# A nanobody against an armadillo repeat protein

The surface we are looking at belongs to an armadillo repeat-containing protein from Aegilops tauschii subsp. strangulata. It is mostly helical, with tyrosines and aliphatic side chains set among asparagines and a few acidic residues. Every structure and binding outcome here was computed, and none was measured in an experiment.

The target: MKDLLSSALVEYVIHVLDPANASVITQCGGIPLVVQCLSSPVKNTVNYALGALYYLCNPSTKNEILKPDVHRIIRDYSAAGAVNSSFSNLANAFLDKHVNS

The starting nanobody: QVQLVETGGGLVQAGGSLRLSCAASGSTSKTYLMGWFRQAPGKEREFVATINMTDGSTYYADSVKGRFTISRDNGKNMVYLQMHSLKPEDTAIYYCAALAFERGPPATLDNYWGQGTQVTVSS

Predicted complex (target, then binder):
């Protein structure tokens, strides 16, 4: 399960690198799965989930993603730079683009 | 701003090997992911390989697994694609791509593409 989930997240971030295919995960209803990965004990899974959410969030998906519990989790990652600077960098970019803008 | 420059493309016979390099240069941006895509004439651009610059993890398209290896230089914004057992089907323009952080208000995660390097595999 861990390996399959990490592979799916990497495929989504790959689609972001090639924006012609950027909407595939949204069309397949994968946003709830990516959101669940924010709470994973596996650091790679959290890393890819934060990266994926930066590009998955837009005006049409924002309400699905930014429920109060998800907003809090992302703020916690943004504040945790001393623990994991990659998580805090990804979370801060998300908040700046989609929340604080 | 990040600039990506690919080198190492060329003409090779089937079964041969090539090594592509990509140098990321620019301001103080840190890279999150770097990777390779390719586009054959008349086809859509397709994923080849990626490396996570924060932890070194790698992922490959099924069509290249076991034949291609992506790697990086520690402490440098350099990635490599070592290609072995090349087939005519691997003929394409190979593009380096990156996701990179821009610090500041606002922090952003931006995507960048190189100019591409031609790989041609003759039968």
């Amino acid at each position: 399960m861990k390996d399959l989930l990490s592979s799916a997240l990497v495929e989504y971030v790959i689609h972001v690198l090639d924006p012609a295919n950027a909407s595939v995960i949204t069309q397949c209803g994968g946003i709830p799965l990516v959101v669940q990965c924010l709470s994973s004990p596996v650091k790679n899974t959290v890393n890819y989930a934060l990266g994926a959410l930066y590009y998955l969030c837009n005006p049409s998906t924002k309400n699905e993603i930014l429920k109060p519990d998800v907003h809090r989790i992302i703020r916690d990652y943004s504040a945790a730079g001393a623990v994991n600077s990659s998580f805090s960098n990804l979370a801060n970019a998300f908040l700046d683009k989609h929340v604080n803008s | 701003q990040v600039q990506l420059v690919e080198t190492g493309g060329g003409l090779v016979q089937a079964g041969g090997s090539l090594r592509l390099s990509c140098a990321a240069s620019g301001s103080t941006s840190k890279t999150y992911l770097m990777g390779w895509f390719r586009q054959a004439p008349g086809k859509e651009r397709e994923f080849v390989a990626t490396i996570n610059m924060t932890d070194g993890s790698t992922y490959y398209a099924d069509s290249v697994k076991g034949r291609f290896t992506i790697s990086r230089d520690n402490g440098k914004n350099m990635v490599y694609l070592q290609m072995h057992s090349l087939k005519p089907e691997d003929t394409a323009i190979y593009y380096c791509a990156a996701l990179a952080f821009e610090r500041g208000p606002p922090a952003t995660l931006d995507n960048y593409w190189g100019q591409g390097t031609q790989v041609t595999v003759s039968s």

Residues are numbered sequentially along each chain, without an antibody numbering scheme, and belong to the binder unless I assign them to the target. At each step, a script made one or more swaps in the working design, the best sequence up to that point.

## The binder's CDR loops

Step 1 was F101V in CDR3. The starting nanobody had no reliable placement on the target, so F101 had no known partners. When F101V was introduced, predicted binding declined. The variant had no reliable placement either, leaving the decline unexplained.

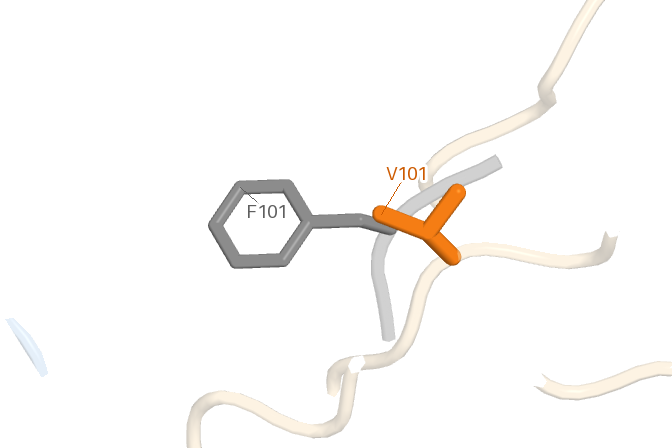
F101V, with the old binder laid onto the new pose and no target residue near enough to draw; close-ups show old side chains in gray, new ones in orange and target residues in blue. Each close-up shows one of several predicted models, with close polar atoms joined by dashes; the description keeps to bonds found in a majority of the models.

Step 2, G104A+D110Q, replaced a flexible glycine and a negative charge in CDR3, neither with assignable contacts. Predicted binding after these swaps was reduced, and the nanobody's position remained uncertain.

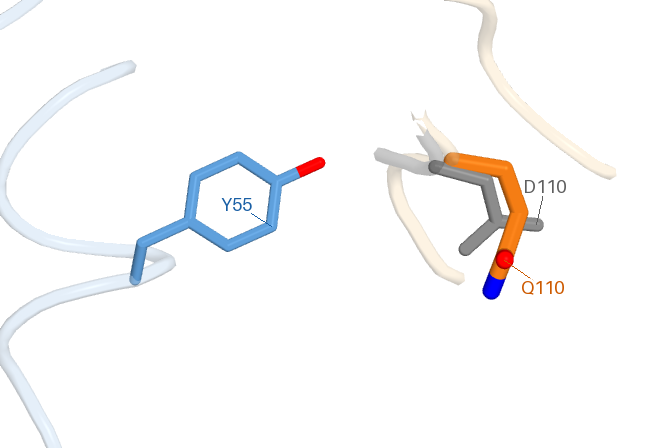
D110Q, with target Y55.

Step 3, L99K+L109V, exchanged two CDR3 leucines, their partners also unknown, for a charged residue and a shorter hydrophobic one. The variant was predicted to be less able to bind. No dependable structure emerged to say why.

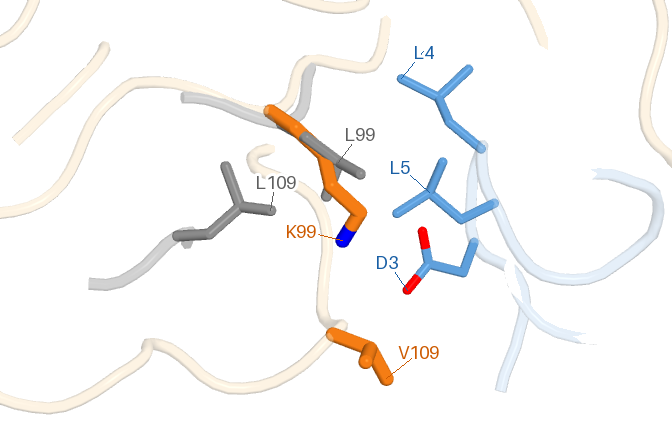
L99K+L109V, with target D3, L4 and L5 and the old binder laid onto the new pose.

Step 4 took us to CDR2, where D55N+Y59T removed a charge and an aromatic ring. For predicted binding, the pair was detrimental. Contacts could not be trusted before or after.

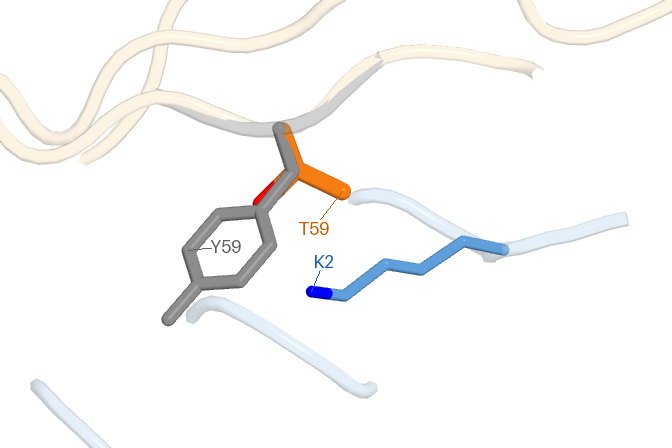
Y59T, with target K2 and the old binder laid onto the new pose.

Step 5, Y59N, changed that tyrosine alone to a small amide. With Y59N present, the binder's hold was expected to loosen. The nanobody again found no definite site.

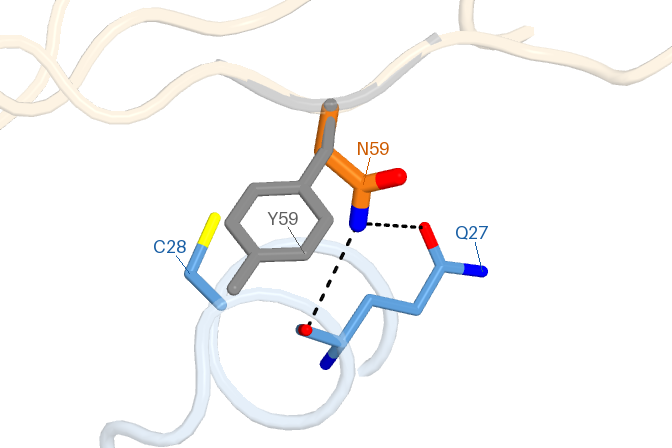
Y59N, with target Q27 and C28 and the old binder laid onto the new pose.

Step 6, Y59W, put a larger ring at the same position. When it was introduced, computed binding declined. Neither shrinking nor enlarging this residue had helped, and the models were too uncertain to offer a reason.

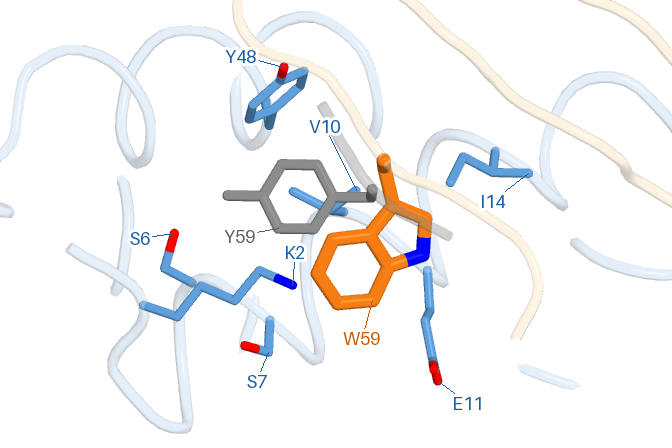
Y59W, with target residues including V10, E11, I14 and Y48.

Step 7, Y32V+D110R, trimmed a CDR1 aromatic and reversed a CDR3 charge, both without established partners. Binding after these swaps was predicted to be weaker. The placement stayed unresolved, and the starting sequence was still the working design.

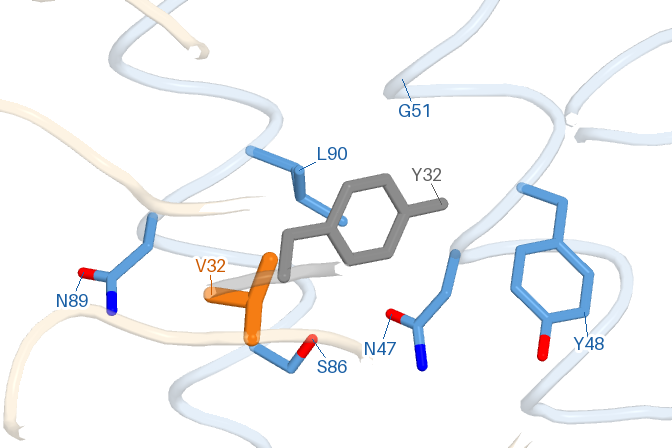
Y32V, with target N47, Y48, G51, S86, N89 and L90.

## CDR3 and the helices facing it

Step 8 was P106R+A107T, at neighboring CDR3 positions with no defined contacts. This variant was predicted to be far better able to bind, and it became the working design. The nanobody now sat in a well-defined position. R106 lay against target D96 and S101, while T107 touched target A93 and made a backbone hydrogen bond to target D96. Losing proline may have freed the loop, and arginine plausibly suited the acidic neighbor, but neither swap was tested alone.

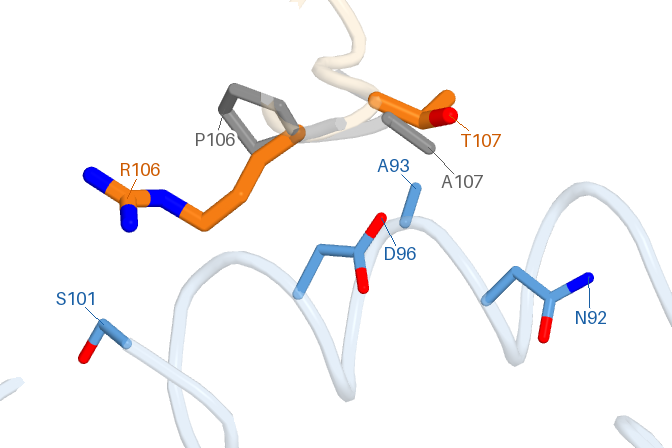
P106R+A107T, with target N92, A93, D96 and S101.

Step 9, L99W, enlarged a CDR3 leucine that rested against target L17 and Y55. For predicted binding, the swap was beneficial, and it was kept. Tryptophan retained both contacts and added a hydrogen bond to the backbone of target L17. Its ring offers a broad hydrophobic face and an NH donor that leucine lacks, which probably explains the gain. Other contacts adjusted too: framework F47 gained target E11 and a backbone hydrogen bond to target H15, while F37 left target L17.

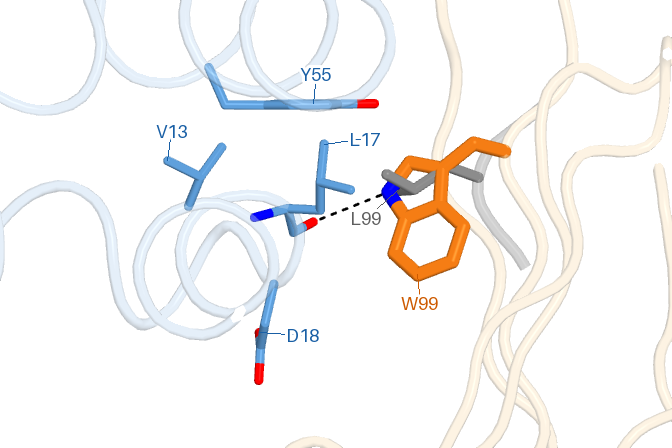
L99W, with target V13, L17, D18 and Y55.

Step 10, T31I+P105R, changed a CDR1 and a CDR3 residue, neither in consistent contact with the target. With both swaps present, the binder's hold was expected to stay about the same, and they were not kept. The new side chains did not engage the target either, which may be why they mattered little. Elsewhere, L109 gained target L90, while Y32 lost target N47 and G51.

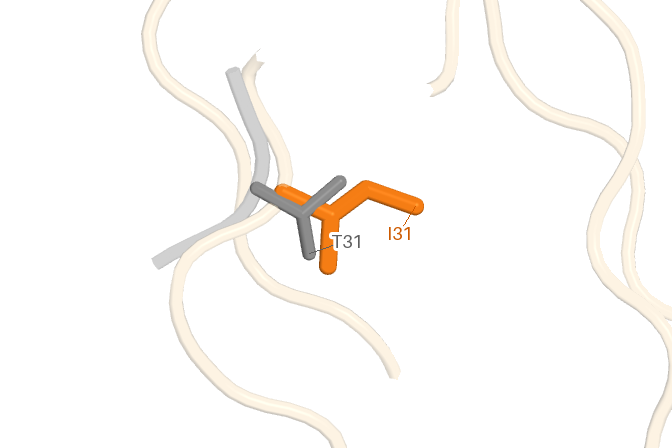
T31I, with no target residue near enough to draw.

Step 11 was F101S+R106Q in CDR3. F101 had covered target N89, L90 and A93, and R106 had leaned on target D96. When the pair entered the working design, predicted binding declined sharply. The nanobody could no longer be placed reliably. Losing hydrophobic cover, losing a positive charge beside an aspartate, or both could have been responsible.

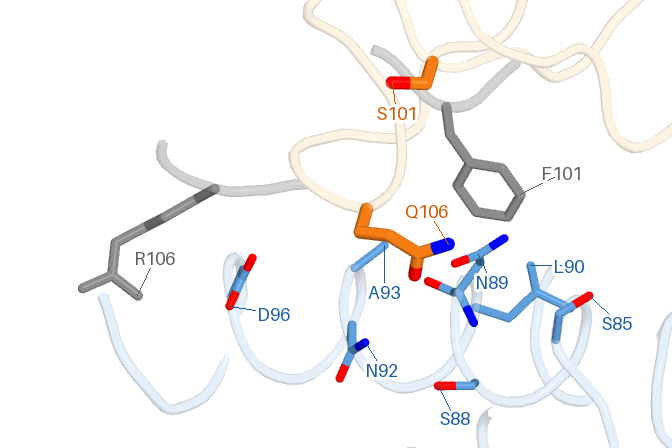
F101S+R106Q laid onto the earlier design's pose, with target residues including N89, L90, A93 and D96.

Step 12 returned to F101V, now with the phenylalanine seated on target N89, L90 and A93. Computed binding after the swap was essentially unchanged, so the working design stood. Valine held target N89 and L90 but gave up target A93. Hydrogen bonds appeared from R103 to target N89 and from T107 to target D96, while Y32 lost contacts. A small hydrophobic residue apparently sufficed here, although the same swap had hurt the starting sequence.

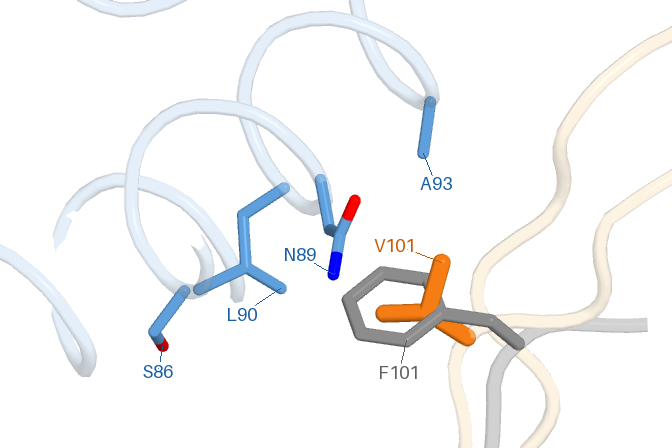
F101V, with target S86, N89, L90 and A93.

Step 13, F101V+T108V, combined that swap with one at a CDR3 threonine that only grazed target Y54 and A93. The variant was predicted to be better able to bind, and both swaps were carried forward. V101 again met target N89 and L90, R103 bonded to target N89, and T107 gained target N92. Since F101V alone had been neutral, T108V made the difference in this setting. Yet V108 still only grazed the same residues, so its contacts did not explain the gain. It may have influenced the loop's shape.

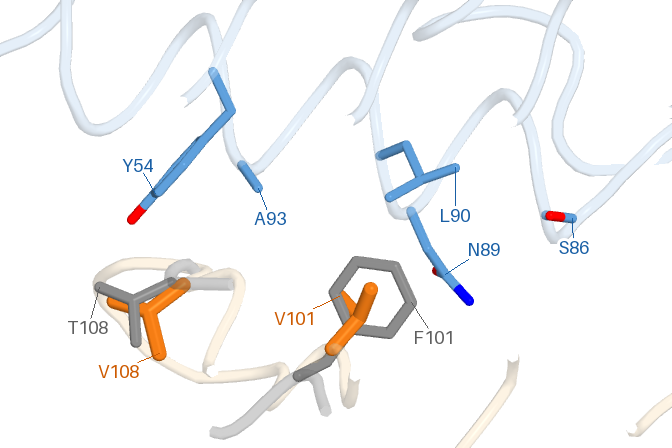
F101V+T108V, with target Y54, S86, N89, L90 and A93.

## Around the target's tyrosines

Step 14 was L109E. This CDR3 leucine nestled among target G51, Y54, Y55 and L90, with backbone hydrogen bonds to both tyrosines. For predicted binding, L109E was severely detrimental. The model lost its defined placement, probably because a carboxylate is costly to bury among rings and aliphatic groups.

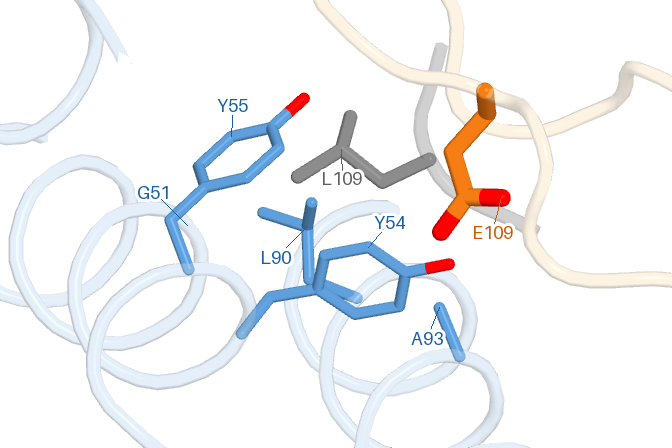
L109E laid onto the earlier design's pose, with target G51, Y54, Y55, L90 and A93.

Step 15 was Y59D in CDR2. The tyrosine had spanned target V10, E11, I14 and Y48 and hydrogen bonded to the backbone of target S7. With Y59D present, the binder's hold was expected to tighten, and the swap joined the working design. Aspartate touched only target Y48, now with a hydrogen bond, and L109 lost its backbone bond to target Y55. One well-placed bond may have outweighed the broader contact. The similarly sized asparagine had hurt in step 5, but it lacked the charge and was tried before the binder had a settled position.

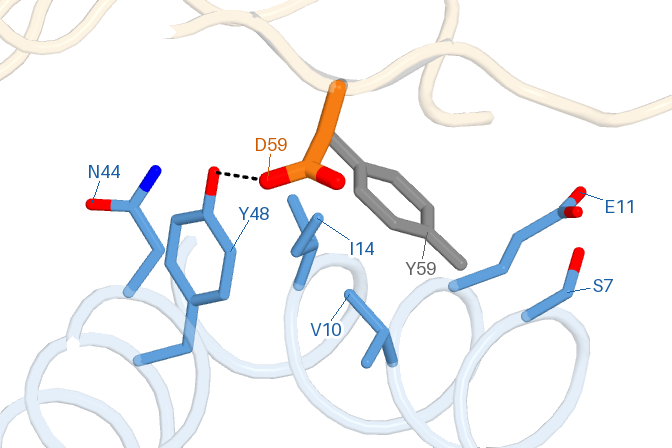
Y59D, with target S7, V10, E11, I14, N44 and Y48.

Step 16, Y32L+D59G, replaced the CDR1 tyrosine touching target L90 and the aspartate bonded to target Y48. Predicted binding after these swaps was greatly reduced. L32 still reached target L90, but G59 hardly met target Y48, and V101 slipped off target L90. The missing hydrogen bond was a plausible cause, though Y32L may have shared the responsibility.

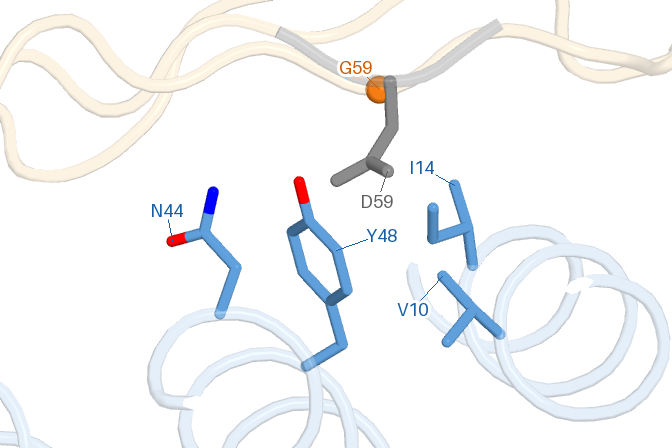
D59G, with target V10, I14, N44 and Y48.

Step 17 was L33Y+V108A. In CDR1, L33 had rested on target Y48, while V108 had skimmed target Y54 and A93. The variant was predicted to be far less able to bind, and no trustworthy placement remained. The larger residue may have crowded target Y48, or alanine may have undone what valine contributed to CDR3.

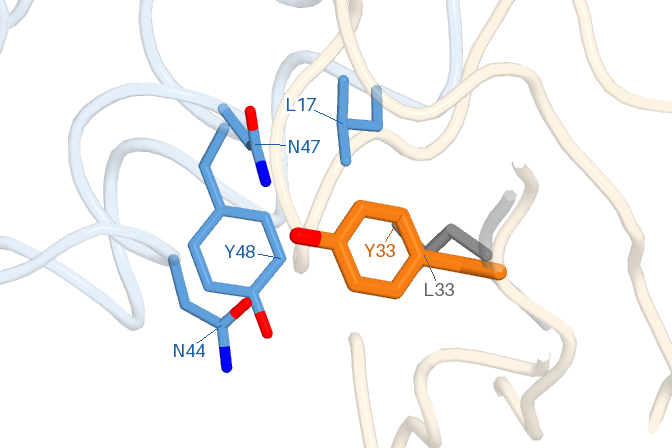
L33Y laid onto the earlier design's pose, with target L17, N44, N47 and Y48.

Step 18, N111Y, changed a CDR3 asparagine that touched target P19 and Y55 and hydrogen bonded to the latter. For computed binding, this was strongly detrimental. Y111 met target V13, I14 and L17 instead, and the binder shifted. In the framework, R45 lost its salt bridge with target D18, F37 left that same residue, and F47 left target E11. The ring was probably too large for the asparagine's place.

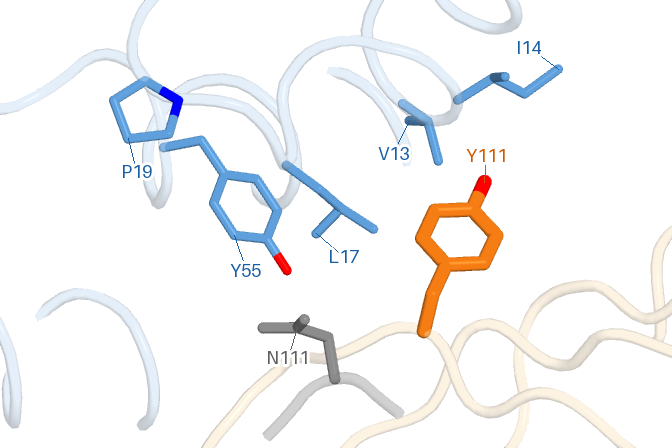
N111Y, with target V13, I14, L17, P19 and Y55.

Step 19, L109V+N111D, shortened the leucine lying among target G51, Y54, Y55 and L90 and put a charge on the position beside target P19 and Y55. With both present, the binder's hold was expected to loosen greatly. Neither new residue kept a consistent target contact, and F37 lost target D18. Valine may have lacked the reach, and aspartate cannot donate a side-chain hydrogen bond as asparagine can, but their effects were not separated.

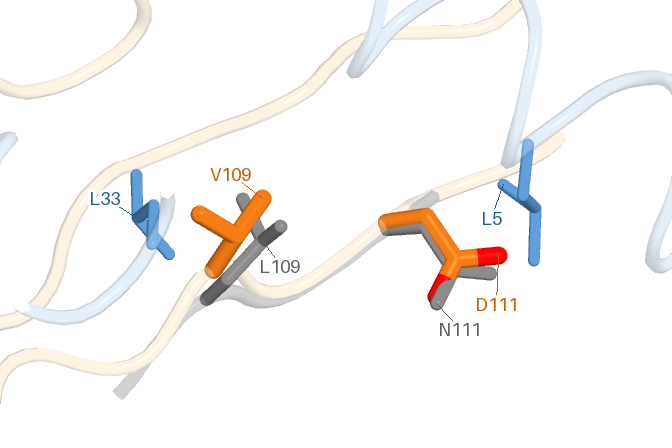
L109V+N111D, with the target's L5 and L33 and the old binder laid onto the new pose.

## The interface as a whole

The best design was the one from step 15, carrying Y59D+L99W+F101V+P106R+A107T+T108V. It had a confidently modelled interface and was predicted to bind far better than the start.

Its sequence: QVQLVETGGGLVQAGGSLRLSCAASGSTSKTYLMGWFRQAPGKEREFVATINMTDGSTDYADSVKGRFTISRDNGKNMVYLQMHSLKPEDTAIYYCAAWAVERGPRTVLDNYWGQGTQVTVSS

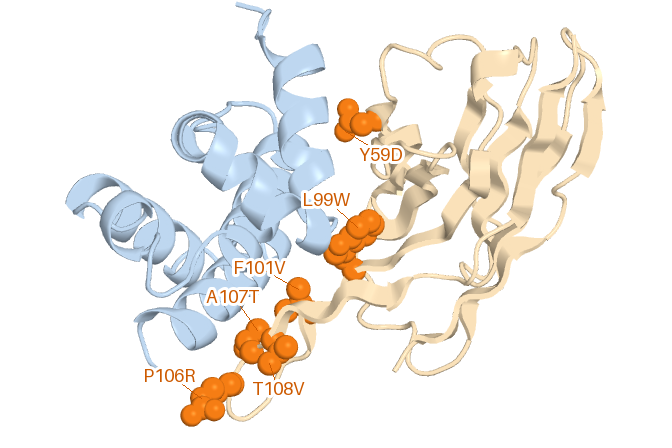
The final complex, with the target pale blue, the binder pale orange and the side chains that differ from the start as orange spheres.

So what did this target want from a binder? In CDR3, the predictions favored leucine at 109 against target G51, Y54, Y55 and L90, a compact, neutral asparagine at 111 beside target Y55, and tryptophan at 99 to both cover and hydrogen bond to target L17. Along the target helix from N89 to D96, they favored a hydrophobic residue at 101, with valine enough, and valine at 108. R106 and T107 were favored as a pair, although only T107 kept steady contacts in the final model.

Beyond CDR3, the predictions favored aspartate at 59, joining L33 and T50 around target Y48. The framework also took part in the modelled interface, with F37 and F47 against target I14 and R45 paired with target D18.

The predictions argued most directly against a negative charge at 109 and a bulky ring at 111. From paired swaps, where the blame is less certain, they also argued against serine at 101 with glutamine at 106, leucine at 32 with glycine at 59, tyrosine at 33 with alanine at 108, and valine at 109 with aspartate at 111.